Q: The target is a plant SKP1-like protein, and the starting design is a 78-residue minibinder.

Target: MSSSSSNNNNESASTNTDETTKNAILRSSDGEIFEVDVKVAMESITIKNIIEEDLETTIIPIPNVTGRVLSKVIEFCKEHVKARAEVDADVSEKNIKEFDKEFVNADYSQLLNYALAANYLHIEELLELTCQAIADKIKDKTVEEVRDIFGIKNDFEPHEEEALRRENQWVFE

Starting binder: MELDIKSIKKRAKKLVKEFKDNPDPEIIKELIKLVGLLILIIVKVQHSAPKDERNEVLNLLSSMLELLKKFESKYDKK

How does the binder sit?

A: All structures and binding changes here are computed predictions, not observations. The binder's helix 2 lays Val35, Leu37, Ile39, Leu40 and Val43 across a hydrophobic target surface that includes Leu112, Leu116, Cys131, Ile138 and Phe150. Helix 3 forms salt bridges with the target's Lys139, Asp155 and Glu160, and joins helix 1 around the target's tail, Trp170 to Glu173. Each design is compared with the baseline, the best so far.

Q: What happens with Lys20Ile, Leu65Tyr and Glu66Asp?

A: The design ranks lower and is dropped. In the baseline, Lys20 in binder helix 1 hydrogen-bonds to the backbone of target Glu173, while Leu65 and Glu66 in helix 3 rest on target Ile138 and Phe172. The mutant cannot be placed reliably, so the responsible mutation is unknown.

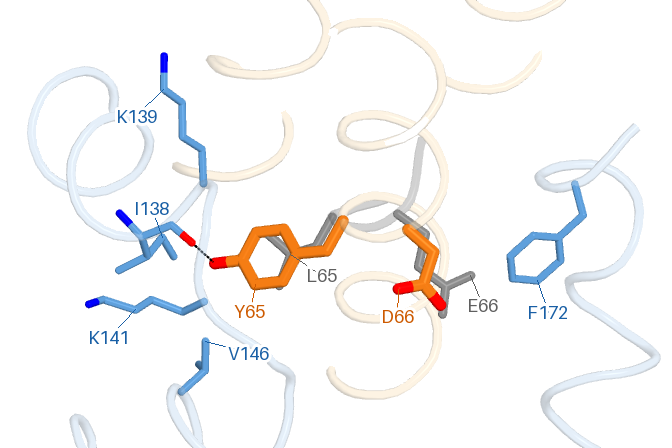
Leu65Tyr and Glu66Asp near target Ile138 and Phe172, with old side chains gray, new ones orange and target residues blue. In every panel, a dashed line is a polar contact in that particular model; the text goes by what most predictions agree on, which may be fewer bonds.

Q: And Gly36Glu, Asn59Gln and Leu67Phe?

A: Predicted binding is weaker, so the baseline stays. Gly36 in binder helix 2 grazes target Cys131 and Ala135; in helix 3, Asn59 hydrogen-bonds to target Asn168 and Leu67 meets target Val171. A charge at 36 may suit its nonpolar neighbours poorly, but the new arrangement is too uncertain to tell.

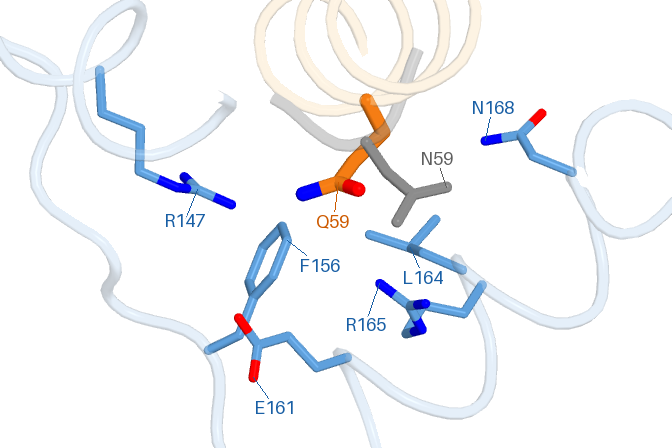
Asn59Gln near target Leu164, Arg165 and Asn168.

Q: How about Lys13Arg with Glu72Arg?

A: It ranks about the same, and neither is kept. Arg13 in binder helix 1 lies against target Trp170, as lysine does. In helix 3, reversing the charge at 72 trades a salt bridge with target Lys139 for one with its neighbour Asp140, plausibly an even exchange.

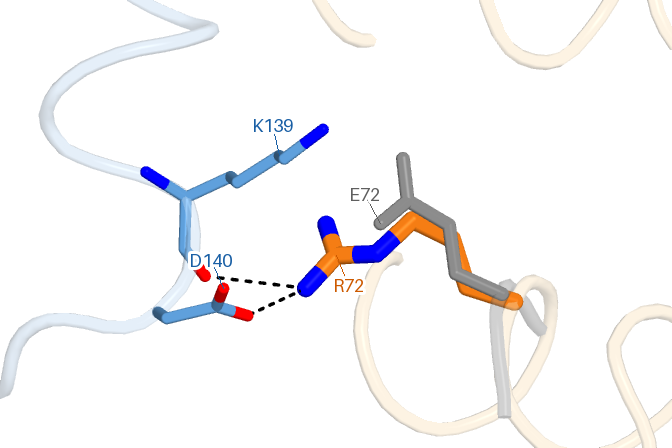
Glu72Arg beside target Lys139 and Asp140.

Q: What do Lys33Ile and Ile39Val do in helix 2?

A: They are expected to enhance affinity, and both enter the baseline. Binder position 33 gives up its salt bridge with target Glu128 but still touches that residue and adds Leu127. The smaller Val39 keeps target Ile134 and Phe150, exchanging Ile138 for Leu112. The binder's Ile42 and Val43 also reach Phe150, so the helix may settle better into the hydrophobic surface, though neither mutation can be credited alone.

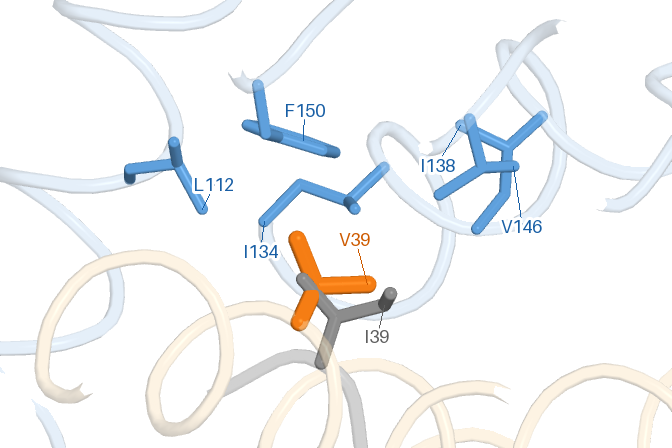
Ile39Val among target Leu112, Ile134, Ile138 and Phe150.

Q: And Leu60Asn alone, in helix 3?

A: That ranks lower, so leucine stays. The binder's Leu60 leans on target Asn168 and Trp170, and with asparagine no dependable placement emerges. A short polar amide probably fills this spot less well.

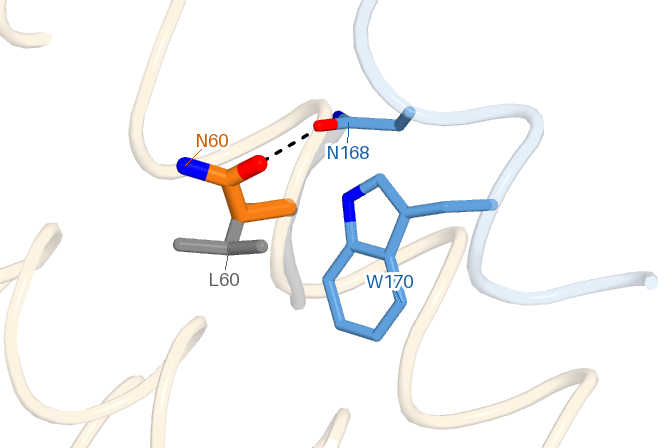
Leu60Asn beside target Asn168 and Trp170.

Q: What about Gly36Ile, Leu40Lys and Asn59Gln?

A: Predicted binding is about level, and none carries forward. In binder helix 2, Ile36 builds glycine's faint contact into packing against target Cys131 and Gln132. Position 40 leaves target Leu112, Ala115 and Leu116, its lysine forming salt bridges with target Glu124 and Glu128. In helix 3, Gln59 keeps target Leu164 but loses the hydrogen bond to Asn168. Gains and losses may cancel.

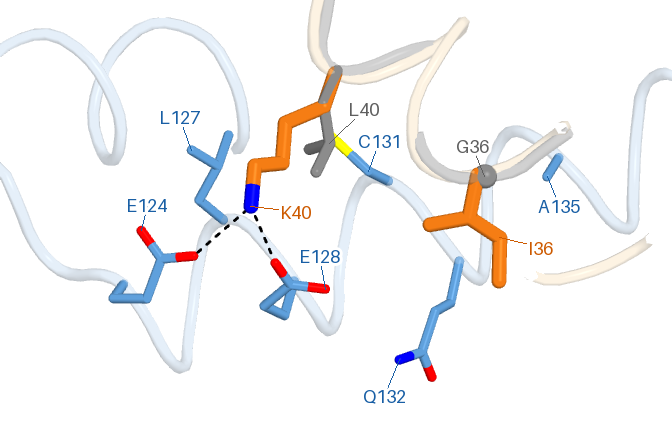
Leu40Lys and Gly36Ile near target Glu124, Glu128 and Cys131, with the old binder overlaid on the new pose.

Q: How do Gly36Ala, Leu37Met and Leu58Tyr fare?

A: They are expected to reduce affinity and are discarded. The baseline's Gly36 and Leu37, in helix 2, only brush the target around Cys131, while its Leu58, in helix 3, sits against target Val146 and Arg147. Tyrosine may be too bulky there, but the mutant has no trustworthy pose to support that guess.

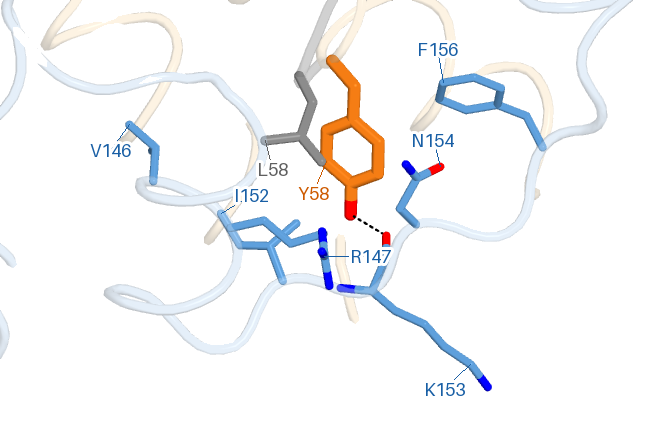
Leu58Tyr near target Val146, Arg147 and Phe156.

Q: What does Ile32Ser do in helix 2?

A: Predicted binding is much stronger, making this the baseline. The binder's Ile32 presses on target Gln132, whereas serine only skims it and nearby Cys131 and Ala135. Elsewhere, binder Leu37 gains target Leu127 and Cys131, and binder Leu3 gains target Asn119, although some other hydrophobic contacts disappear. Removing a branched, greasy side chain beside a polar residue may let the helix reseat, but the contacts alone don't explain so large a gain.

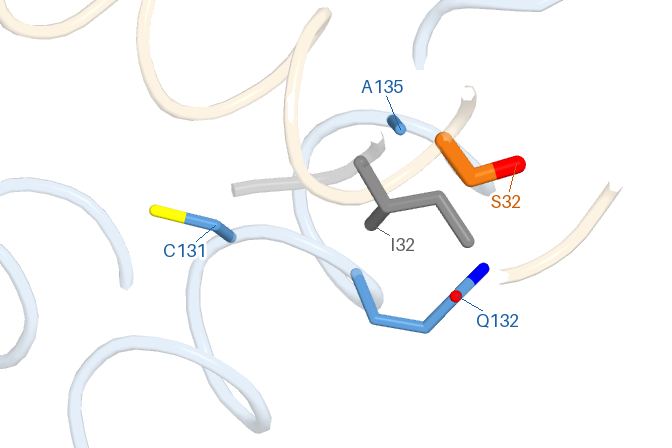
Ile32Ser beside target Cys131, Gln132 and Ala135.

Q: And Ser63Ala in helix 3?

A: The rank is essentially unchanged, so serine stays. Serine touches target Val171 and Phe172; alanine keeps only Val171, while binder Lys9 picks up target Trp170. The hydroxyl seems to contribute little.

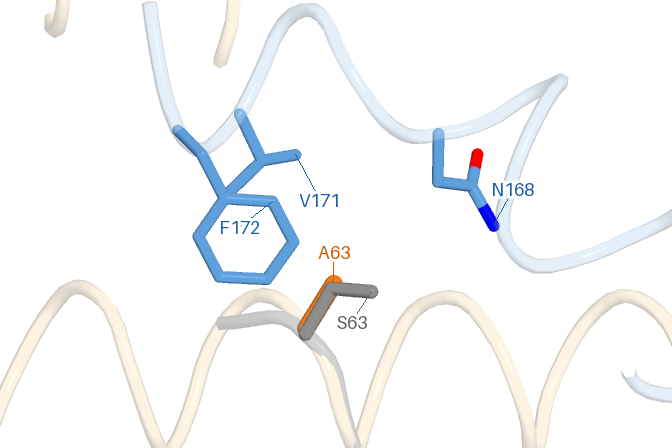
Ser63Ala near target Val171 and Phe172.

Q: What comes of Lys20Glu, Glu56Gln and Leu60His?

A: Expected affinity hardly moves, and the baseline stands. In helix 1, binder position 20 loses its hold on target Glu173. In helix 3, Gln56 removes a like-charge pairing with target Glu167, and His60 lies against target Asn168 instead of Trp170, which binder Lys9 now touches. Leucine at 60 is thus replaceable in this combination, perhaps through compensation.

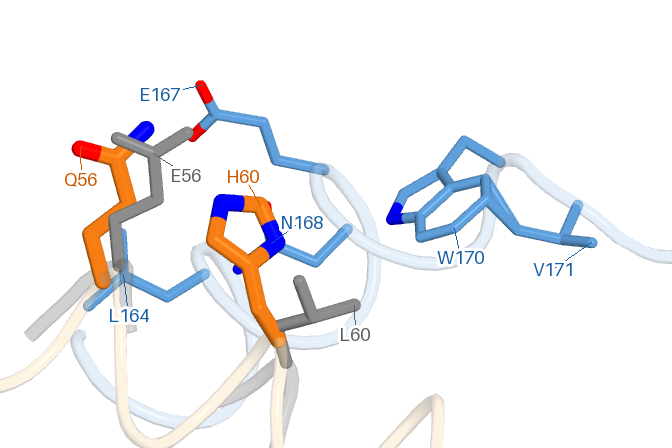
Leu60His and Glu56Gln near target Glu167, Asn168 and Trp170.

Q: How about Leu60Lys, Leu65Ile and Leu67Lys, all in helix 3?

A: This design ranks lower and is set aside. The binder's Leu60 and Leu67 cover target Trp170 and Val171, but neither lysine finds a lasting partner, and binder Ala12 and Lys13 also lose Trp170. Ile65 keeps target Ile138 and adds Lys139. Stripping hydrophobic cover from the target's tail is the likely cost, though the mutations are not separated.

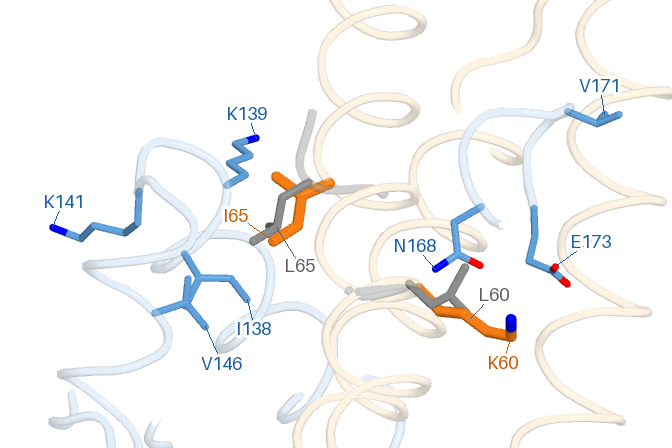
Leu65Ile and Leu60Lys with target Ile138, Lys139, Asn168 and Val171.

Q: And Ser32Lys, Val35Ile and Asn55Lys?

A: The design ranks higher, and all three join the baseline. In binder helix 2, Lys32 reaches beyond serine, lying along target Gln132 and Ala135 to form a salt bridge with Asp136, despite the like charge of target Lys139 nearby. Ile35 keeps valine's contact with Ala135. In binder helix 3, Lys55 retains target Phe156 and adds Leu164. Lysine offers both a nonpolar stem and a charged tip, which may suit these mixed surfaces, but the credit belongs to the set.

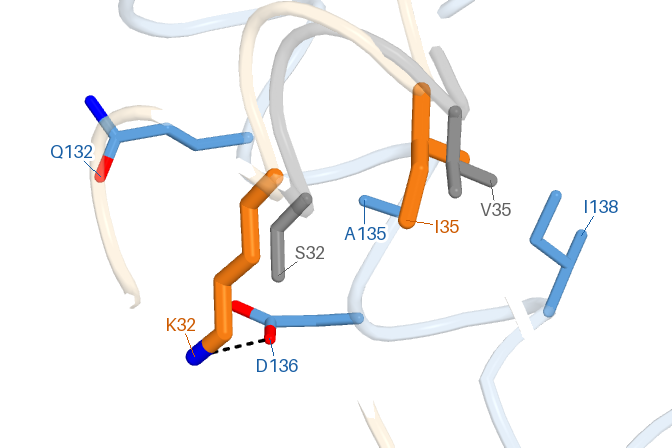
Ser32Lys and Val35Ile beside target Gln132, Ala135 and Asp136.

Q: What about Leu58Ile with Asn59Ser in helix 3?

A: Predicted binding is similar, so neither is adopted. The binder's Ile58 keeps target Phe156 and adds Ile152, while its Ser59 keeps target Leu164 and adds a hydrogen bond to Asn168. Binder Lys51 loses its hydrogen bond to the backbone of target Asp155, which may help offset those gains.

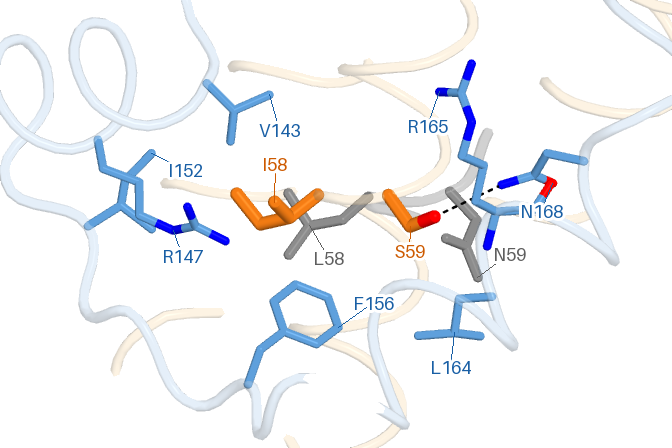
Asn59Ser and Leu58Ile near target Ile152, Phe156, Leu164 and Asn168.

Q: How does Ala12Leu with Ser63Ala do?

A: It ranks level with the baseline, which stays. In binder helix 1, Ala12 has no stable contact, and leucine only just reaches target Val171. Position 63 in helix 3 touches the target lightly with either residue. Both appear peripheral here.

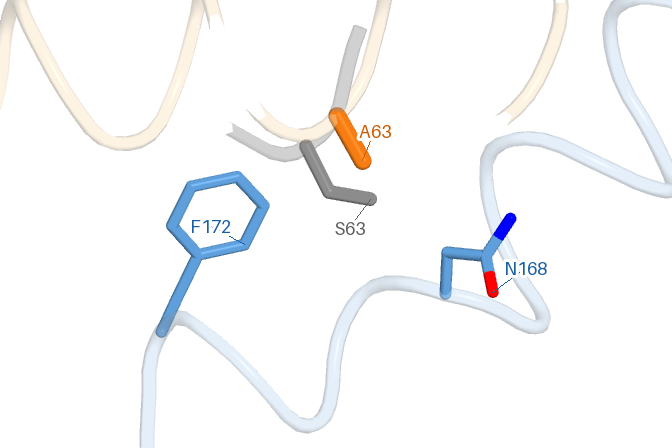
Ser63Ala beside target Asn168 and Phe172.

Q: And Lys55Gln in helix 3?

A: No real change in affinity is expected, and lysine remains. Glutamine keeps target Phe156 and swaps contact with Leu164 for a hydrogen bond to Glu160. A positive charge at binder position 55 therefore looks unnecessary.

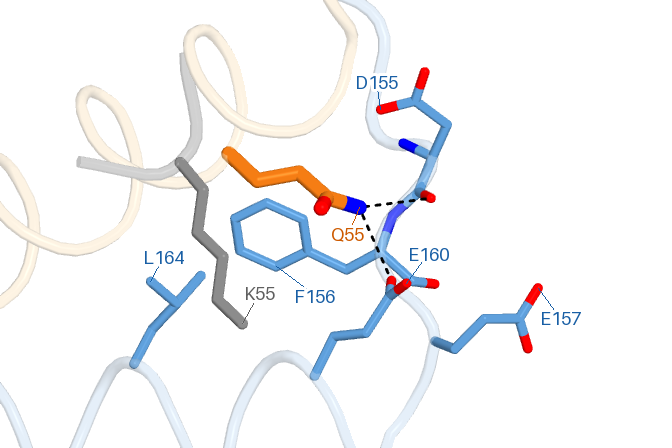
Lys55Gln near target Phe156, Glu160 and Leu164.

Q: What about its neighbour, Glu56Lys?

A: That ranks about equal and is not kept. The binder's Glu56 has no consistent partner, and lysine merely grazes target Leu164 and Glu167. The charges are now opposite, but no salt bridge forms, which may be why little changes.

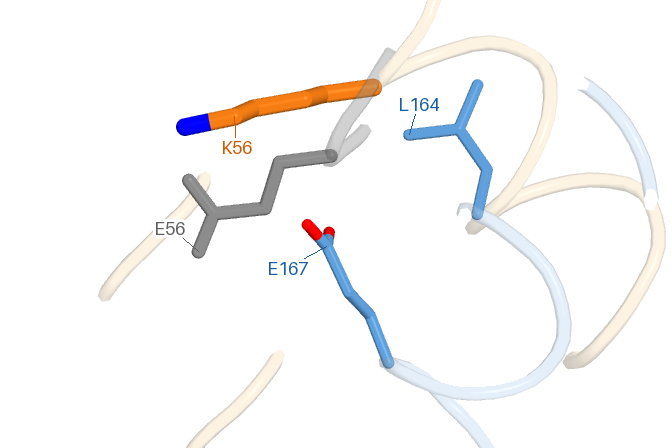
Glu56Lys near target Leu164 and Glu167.

Q: And Leu58Glu, in the same helix?

A: Predicted binding stays much the same, so leucine is retained. Glutamate preserves the contact with target Phe156 and adds a salt bridge to Arg147. The cost of partly withdrawing a charge from water may cancel that benefit.

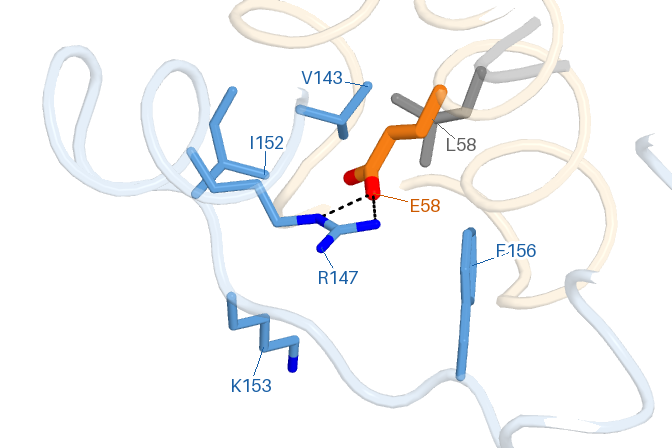
Leu58Glu beside target Arg147 and Phe156.

Q: Which design is best overall?

A: The one carrying Ile32Lys, Lys33Ile, Val35Ile, Ile39Val and Asn55Lys relative to the start. It ranks far higher than the starting design, and its interface is predicted with confidence.

Final binder: MELDIKSIKKRAKKLVKEFKDNPDPEIIKELKILIGLLVLIIVKVQHSAPKDERKEVLNLLSSMLELLKKFESKYDKK

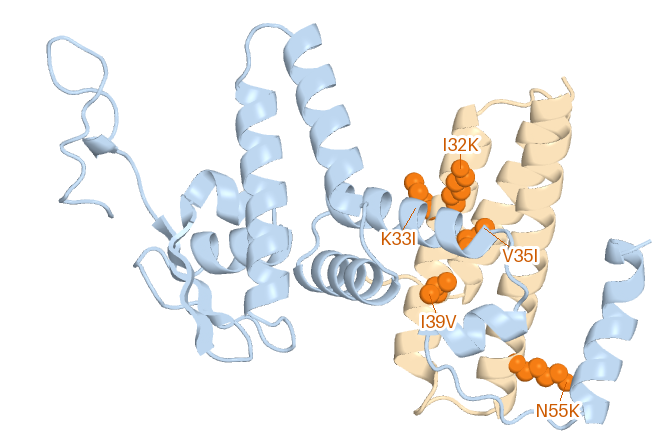
The final complex, with the target pale blue, the binder pale orange and side chains that differ from the start as orange spheres.

Q: What does this target want from a binder?

A: The predictions favor an aliphatic face on binder helix 2, where Ile35, Leu37, Val39, Leu40, Ile42 and Val43 cover the target's hydrophobic surface between Leu112 and Ile152. Binder position 32 gives the clearest lesson: serine ranks far above isoleucine, and lysine, reaching target Asp136, is part of a further gain, suggesting a preference for polar side chains.

On helix 3, the favored design pairs Arg54 and Glu72 with target Asp155 and Lys139, sets Lys51, Lys55 and Leu58 around target Phe156, and rests Leu65 on target Ile138. Binder positions 55, 56, 58 and 63 each tolerate a single substitution, and an extra salt bridge does not guarantee stronger predicted binding.

The predictions disfavor asparagine at binder position 60. Lysines at 60 and 67, tyrosine at 58 or 65, and glutamate at 36 also warrant caution, although each appears only alongside other mutations.